The target is bacterial restriction endonuclease subunit S, possibly a single domain of it.

Target sequence: MDALTTPLPKDWQKVRLGDIAEIKRGVRITKNELDVFGKYPVVSGGVGFLGYTNNFNRYENTITIAQYGTAGYVNFQKNKFWANDVCFCVYPNKDVIKNIFLYYFLKVN

Starting binder: QNVIANFLKSNPDGKDVYLYIPLLKAIEKLLKKKSKEEVIDYILKGVKIIAKNNLPPKQAKKEVKDFKKDLIEIFS

A model of the two together, with the target as the first chain:
Amino acid sequence: MDALTTPLPKDWQKVRLGDIAEIKRGVRITKNELDVFGKYPVVSGGVGFLGYTNNFNRYENTITIAQYGTAGYVNFQKNKFWANDVCFCVYPNKDVIKNIFLYYFLKVN
Amino acid sequence: QNVIANFLKSNPDGKDVYLYIPLLKAIEKLLKKKSKEEVIDYILKGVKIIAKNNLPPKQAKKEVKDFKKDLIEIFS
Repeated sequence: MDALTTPLPKDWQKVRLGDIAEIKRGVRITKNELDVFGKYPVVSGGVGFLGYTNNFNRYENTITIAQYGTAGYVNFQKNKFWANDVCFCVYPNKDVIKNIFLYYFLKVN
Repeated sequence: QNVIANFLKSNPDGKDVYLYIPLLKAIEKLLKKKSKEEVIDYILKGVKIIAKNNLPPKQAKKEVKDFKKDLIEIFS
């Protein structure tokens, strides 16, 4: 975690992610559960979707963080989806920060 | 590549991950006094500083540009 060399604007603060958001790991999906004609994308640890499935386990407007080192990537899911077990979902406390704002702050940190 | 993901693997409650944010109350206070564009500029000023510190210049510019577009839509 790198220190800033330029002061931030008034009323910005350093926080721990876990103090302002709940983090849920995804649930493993098997090949038998994938369906090329499925309604919902599967978000995993890589770029883009792993595939499609007929069930969802996460709702729209959810921040996802992929676990893979080569593709560790912060995304914003606009539609219902299945989060695989190599994906973290981040749910900000609405009294502190809006989810789309936290998404961008995570992308730059 | 993603430092955040590595911290979350080690400590999934996210208390090892730090970031800078503007307080929601500060944004709400500014919205009472300032134009929507001025509030967007306040948010982007902080984002530019963080992005310049943490990201390659081309990526930093892209992230700021993308966020500005979304902020304009959010405040429309």

All structures and outcomes here are computed predictions, not measurements.

Problem: Binder Phe67, in helix 4, rests against target Phe101, Tyr104 and Phe105. Does F67Y compromise predicted binding relative to the starting design?

Solution: Yes, it does. Tyrosine keeps the same neighbours, so its hydroxyl may be unwelcome in this aromatic cluster.

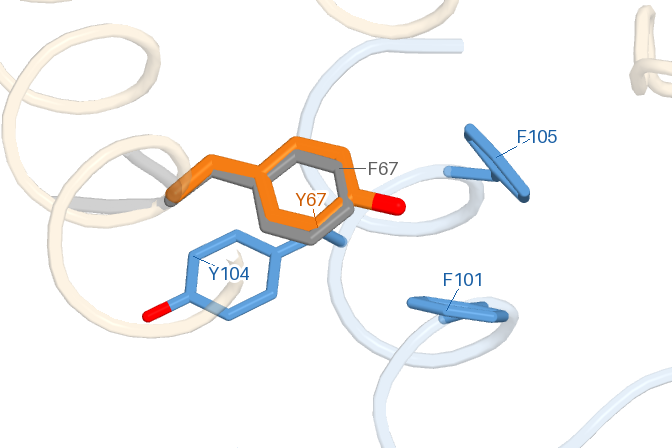
F67Y (old side chain gray, new orange) beside target Phe101, Tyr104 and Phe105 (blue). These views use one predicted model apiece and draw its polar contacts as dashes; the description keeps to bonds found in a majority of the models.

Problem: In binder helix 3, Ala51 touches target Val108 and Asn54 hydrogen-bonds to its backbone. Is A51M/N54T expected to keep, gain or lose binding?

Solution: It is likely to lose binding. Both interactions survive; methionine may crowd the helix, but neither substitution is tested alone.

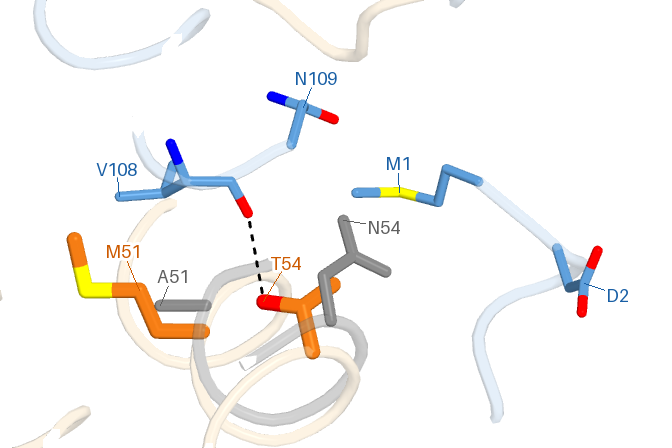
A51M/N54T with target Met1, Asp2, Val108 and Asn109.

Problem: A51G removes the binder methyl group touching target Val108. How does it stack up on predicted binding?

Solution: It comes out ahead and becomes the incumbent. Glycine hardly reaches Val108, but binder Val47 now meets it and binder Ile43 meets target Phe105, suggesting that helix 3 settles closer.

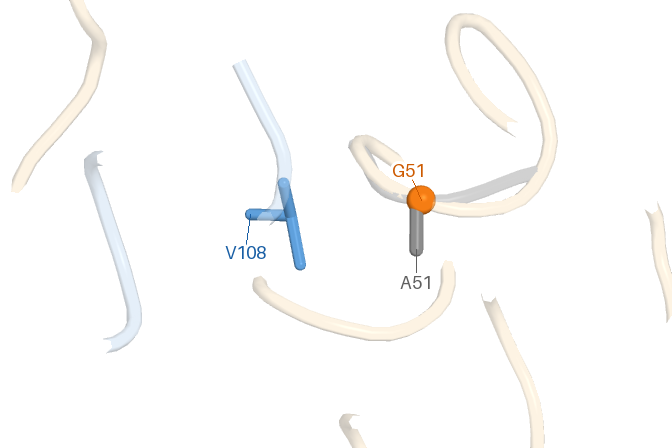
A51G beside target Val108.

Problem: Binder loop residue Lys15 touches target Gly18 and forms a salt bridge with Asp19. Binder strand residue Ile21 contacts target Val15, Ile97 and Phe105, with a backbone hydrogen bond to Gln13. Evaluate the effect of K15H/I21H on affinity.

Solution: Predicted affinity falls sharply. His15 trades the salt bridge for a backbone hydrogen bond to target Arg16, while His21 keeps isoleucine's partners. The lost charge or a polar ring among hydrophobic residues could be responsible.

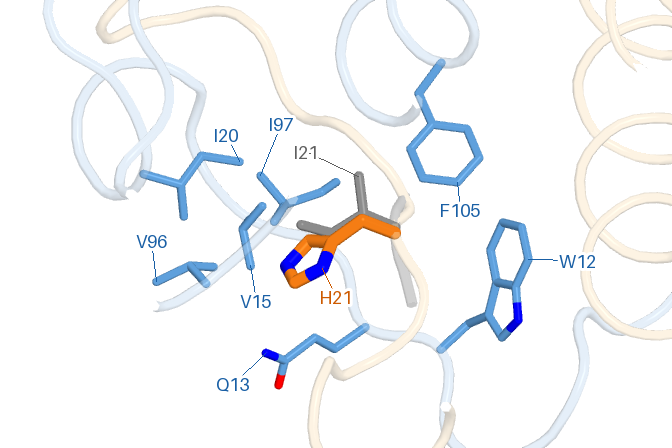
I21H among target residues including Gln13, Val15, Ile97 and Phe105.

Problem: Does F67W, enlarging the binder ring against target Phe101, Tyr104 and Phe105, enhance predicted binding?

Solution: No, it greatly reduces it. Tryptophan touches the same rings, but binder Leu19 loses target Val15, Leu17 and Phe105. The extra bulk probably displaces the binder's strand.

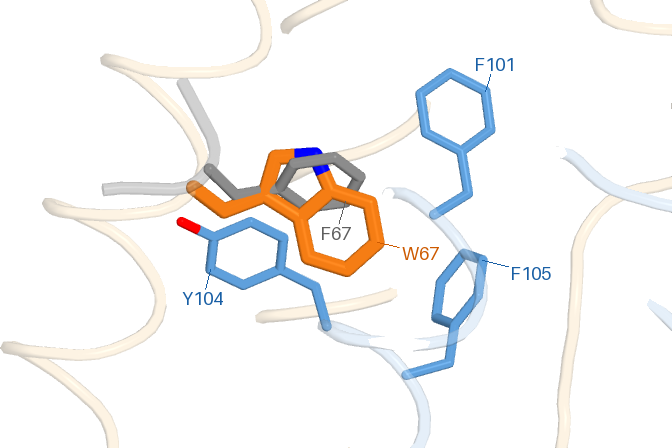
F67W with target Phe101, Tyr104 and Phe105.

Problem: Binder Ile21 lies against target Val15, Ile97 and Phe105. Does I21T compromise predicted binding relative to the incumbent?

Solution: No, it roughly matches it, and Ile21 stays. Threonine preserves those contacts and the backbone bond to target Gln13, perhaps because it shares isoleucine's strand-friendly branching.

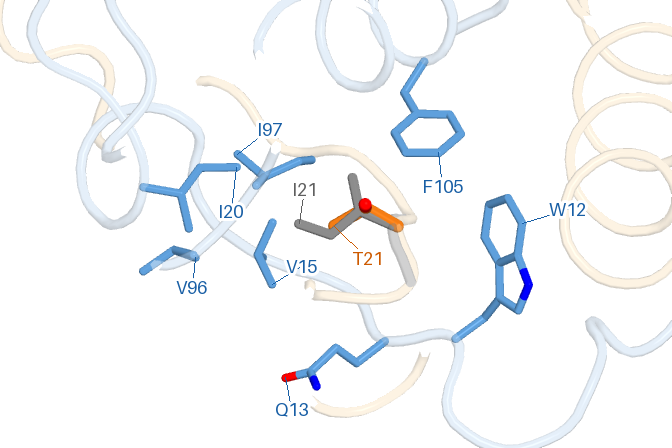
I21T among target residues including Gln13, Val15, Ile97 and Phe105.

Problem: Binder Ile4, in helix 1, touches target Ile65. Binder Leu24, in helix 2, touches target Asp95 and Val96, pairing backbones with the latter. Should we expect I4W/L24V to keep, gain or lose binding?

Solution: A loss is likely. Trp4 adds target Met1, Leu106 and Asn109, while Val24 gives up Asp95 and the backbone bond. Either substitution could be the cause.

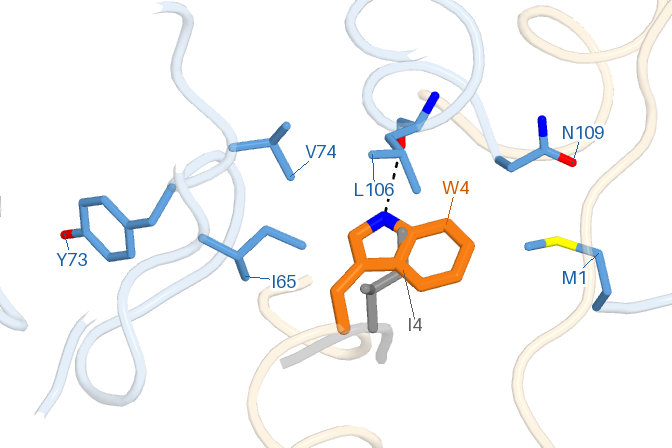
I4W among target residues including Met1, Ile65, Leu106 and Asn109.

Problem: Binder Leu71, in helix 4, leans on target Phe101. How does L71T compare with the incumbent on predicted binding?

Solution: It falls far behind. Threonine still reaches Phe101, but being shorter, polar and less suited to helices, it probably covers the ring poorly.

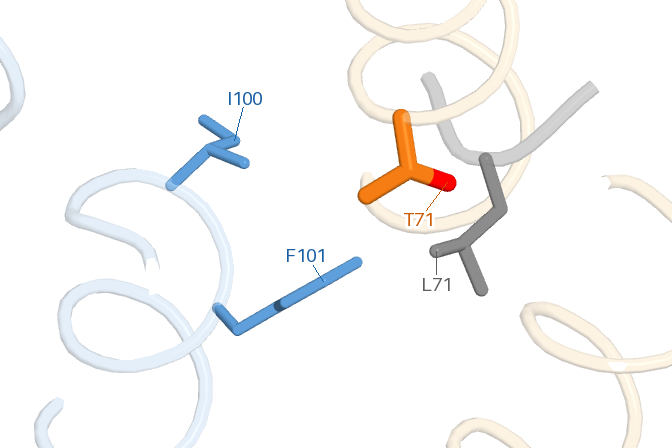
L71T beside target Ile100 and Phe101.

Problem: Binder Ile50, in helix 3, nestles among target Leu8, Trp12, Val108 and Asn109. What does I50K do to affinity?

Solution: Predicted affinity drops steeply. Lysine loses Leu8 and Trp12, presumably because its charge is costly to bury there.

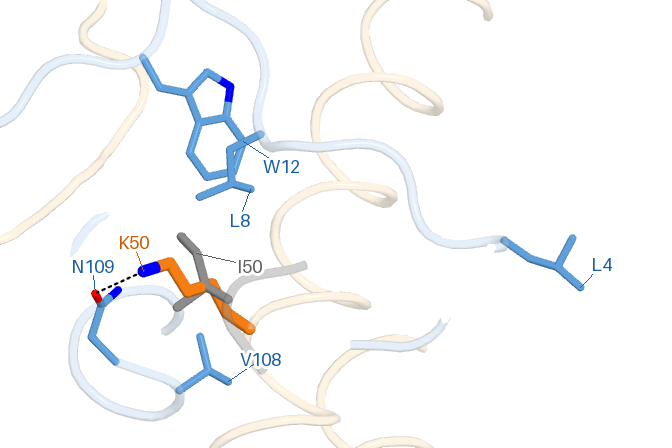
I50K with target Leu4, Leu8, Trp12, Val108 and Asn109.

Problem: Binder Asn54 hydrogen-bonds to the target's Val108 backbone and touches Asn109. Does N54V enhance predicted binding?

Solution: No, it reduces it. Valine touches both residues, but its side chain cannot hydrogen-bond, which likely explains the loss.

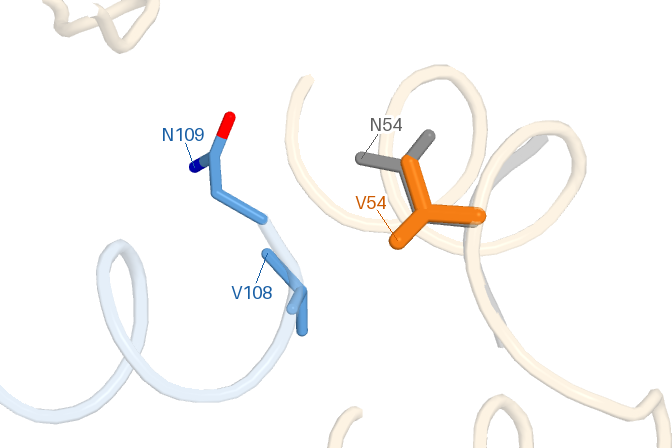
N54V beside target Val108 and Asn109.

Problem: Binder loop residue Leu23 touches target Gln13. Binder Glu63, in helix 4, contacts target Val108 and forms a salt bridge with Lys107. Does L23I/E63T compromise predicted binding?

Solution: No, it about matches the incumbent, which stays. Thr63 loses the salt bridge but adds target Tyr104, and Ile23 gains a backbone bond to target Asp11. These changes may offset each other.

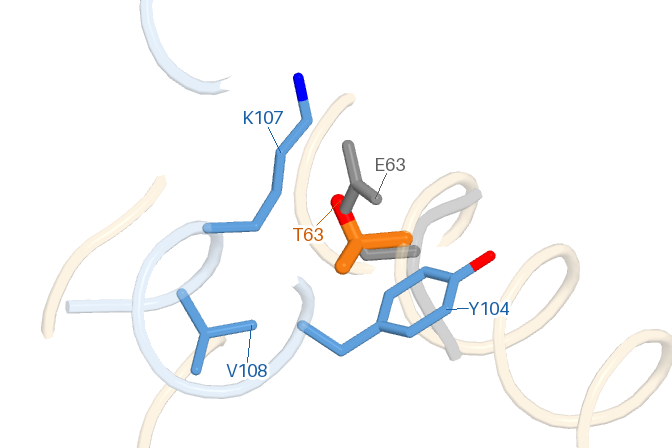
E63T with target Tyr104, Lys107 and Val108.

Problem: Binder Ile43, in helix 3, meets target Phe101 and Phe105. Is I43F expected to keep, gain or lose binding?

Solution: It is likely to lose binding. Phenylalanine reaches both rings, but binder Ile27 loses Phe101, which suggests crowding.

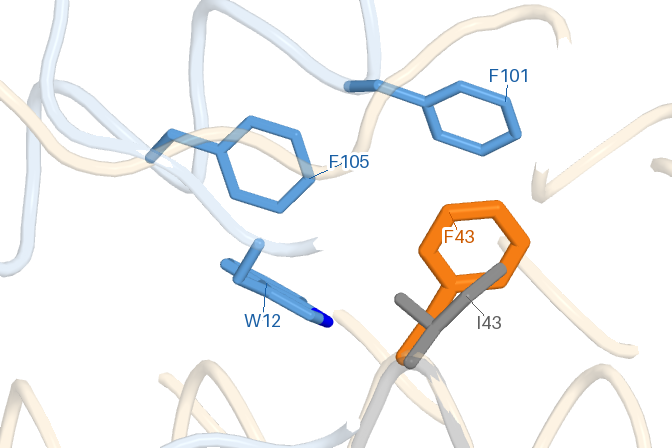
I43F with target Trp12, Phe101 and Phe105.

Problem: Binder Asn54 bonds to the target's Val108 backbone, and binder Phe67 meets target Phe101, Tyr104 and Phe105. How does N54Y/F67L stack up on predicted binding?

Solution: It trails the incumbent. Tyr54 turns to target Leu4 and the Asp2 backbone, while Leu67 retains only Tyr104. Both abandon their old roles, so either could account for it.

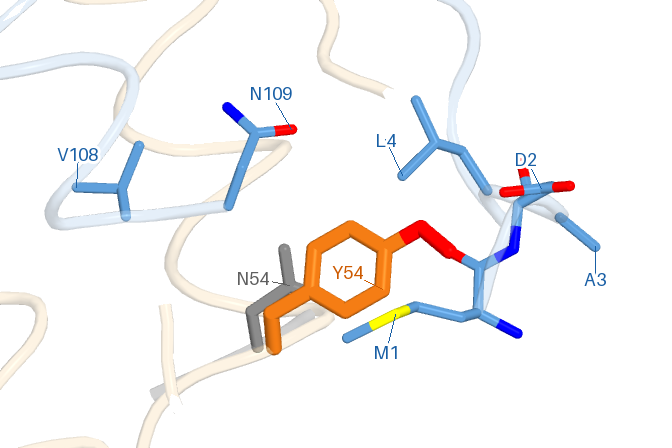
N54Y among target residues including Asp2, Leu4, Val108 and Asn109.

Problem: Binder Pro22, just past the strand, touches target Trp12 and Phe105, and binder Ile50 contacts target Leu8, Trp12, Val108 and Asn109. Evaluate the effect of P22L/I50L on affinity.

Solution: Predicted affinity increases, and this candidate, still carrying A51G, becomes the incumbent. Leu22 adds target Asp11 and Leu50 adds target Leu4, while binder helix 1 shifts to bond with target Asn109. Fuller hydrophobic coverage may help, though neither substitution can take sole credit.

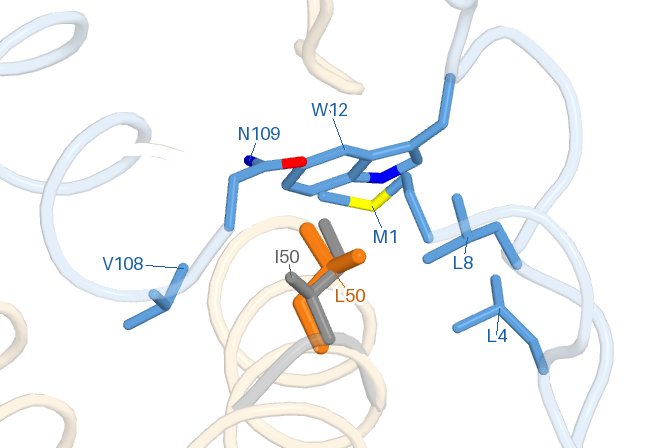
I50L among target residues including Leu4, Leu8, Trp12 and Val108.

Problem: Binder Tyr18, in the strand, lies against target Lys14 and Arg16. Does Y18W enhance predicted binding?

Solution: No, it is essentially unaltered, and Tyr18 stays. Tryptophan adds target Val15, but either ring apparently suits these long, positively charged side chains.

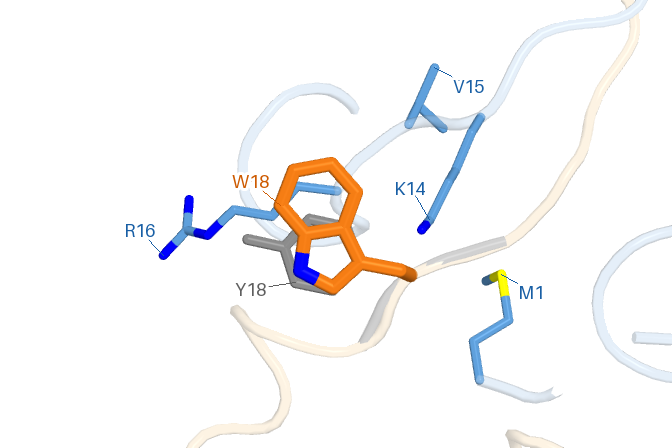
Y18W with target Met1, Lys14, Val15 and Arg16.

Problem: Binder Leu8, in helix 1, now touches target Gln67. Does L8V compromise predicted binding?

Solution: No, it roughly matches the incumbent, which stays. Valine only grazes Gln67, suggesting that this contact matters little.

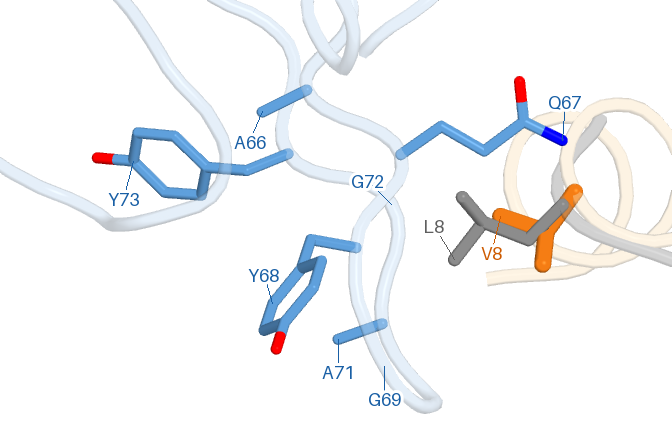
L8V near the target stretch from Ala66 to Tyr73, including Gln67.

The best design overall carries P22L/I50L/A51G, is predicted to bind better than the start, and has a confidently modelled interface.

Final binder: QNVIANFLKSNPDGKDVYLYILLLKAIEKLLKKKSKEEVIDYILKGVKILGKNNLPPKQAKKEVKDFKKDLIEIFS

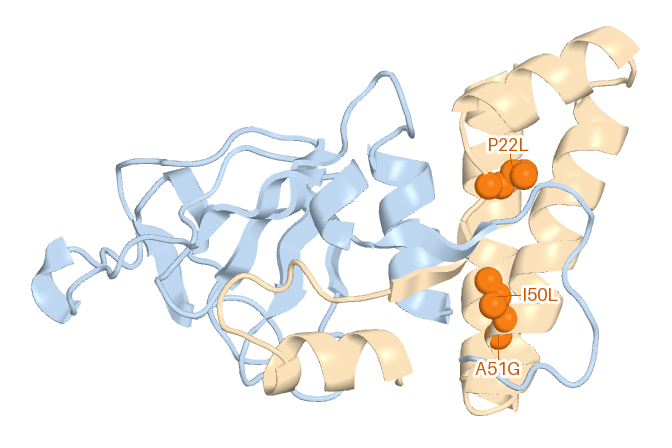
The final complex, with the target pale blue, the binder pale orange and the substituted side chains as orange spheres.

What does this target want? The predictions favor close-fitting hydrophobic side chains along its Phe101 to Val108 helix: binder Phe67, Leu71 and Ile43, with tiny Gly51 facing Val108. They favor binder Leu22 and Leu50 together around target Trp12, and Asn54 bonding to the target backbone. Binder residues 17, 19 and 21 pair backbones with target Leu17, Val15 and Gln13.

There appears to be latitude at binder position 8 (leucine or valine), 18 (tyrosine or tryptophan) and 21 (isoleucine or threonine). The predictions argue against larger rings at 67, phenylalanine at 43, lysine at 50, threonine at 71, valine at 54, and histidines at 15 and 21 together.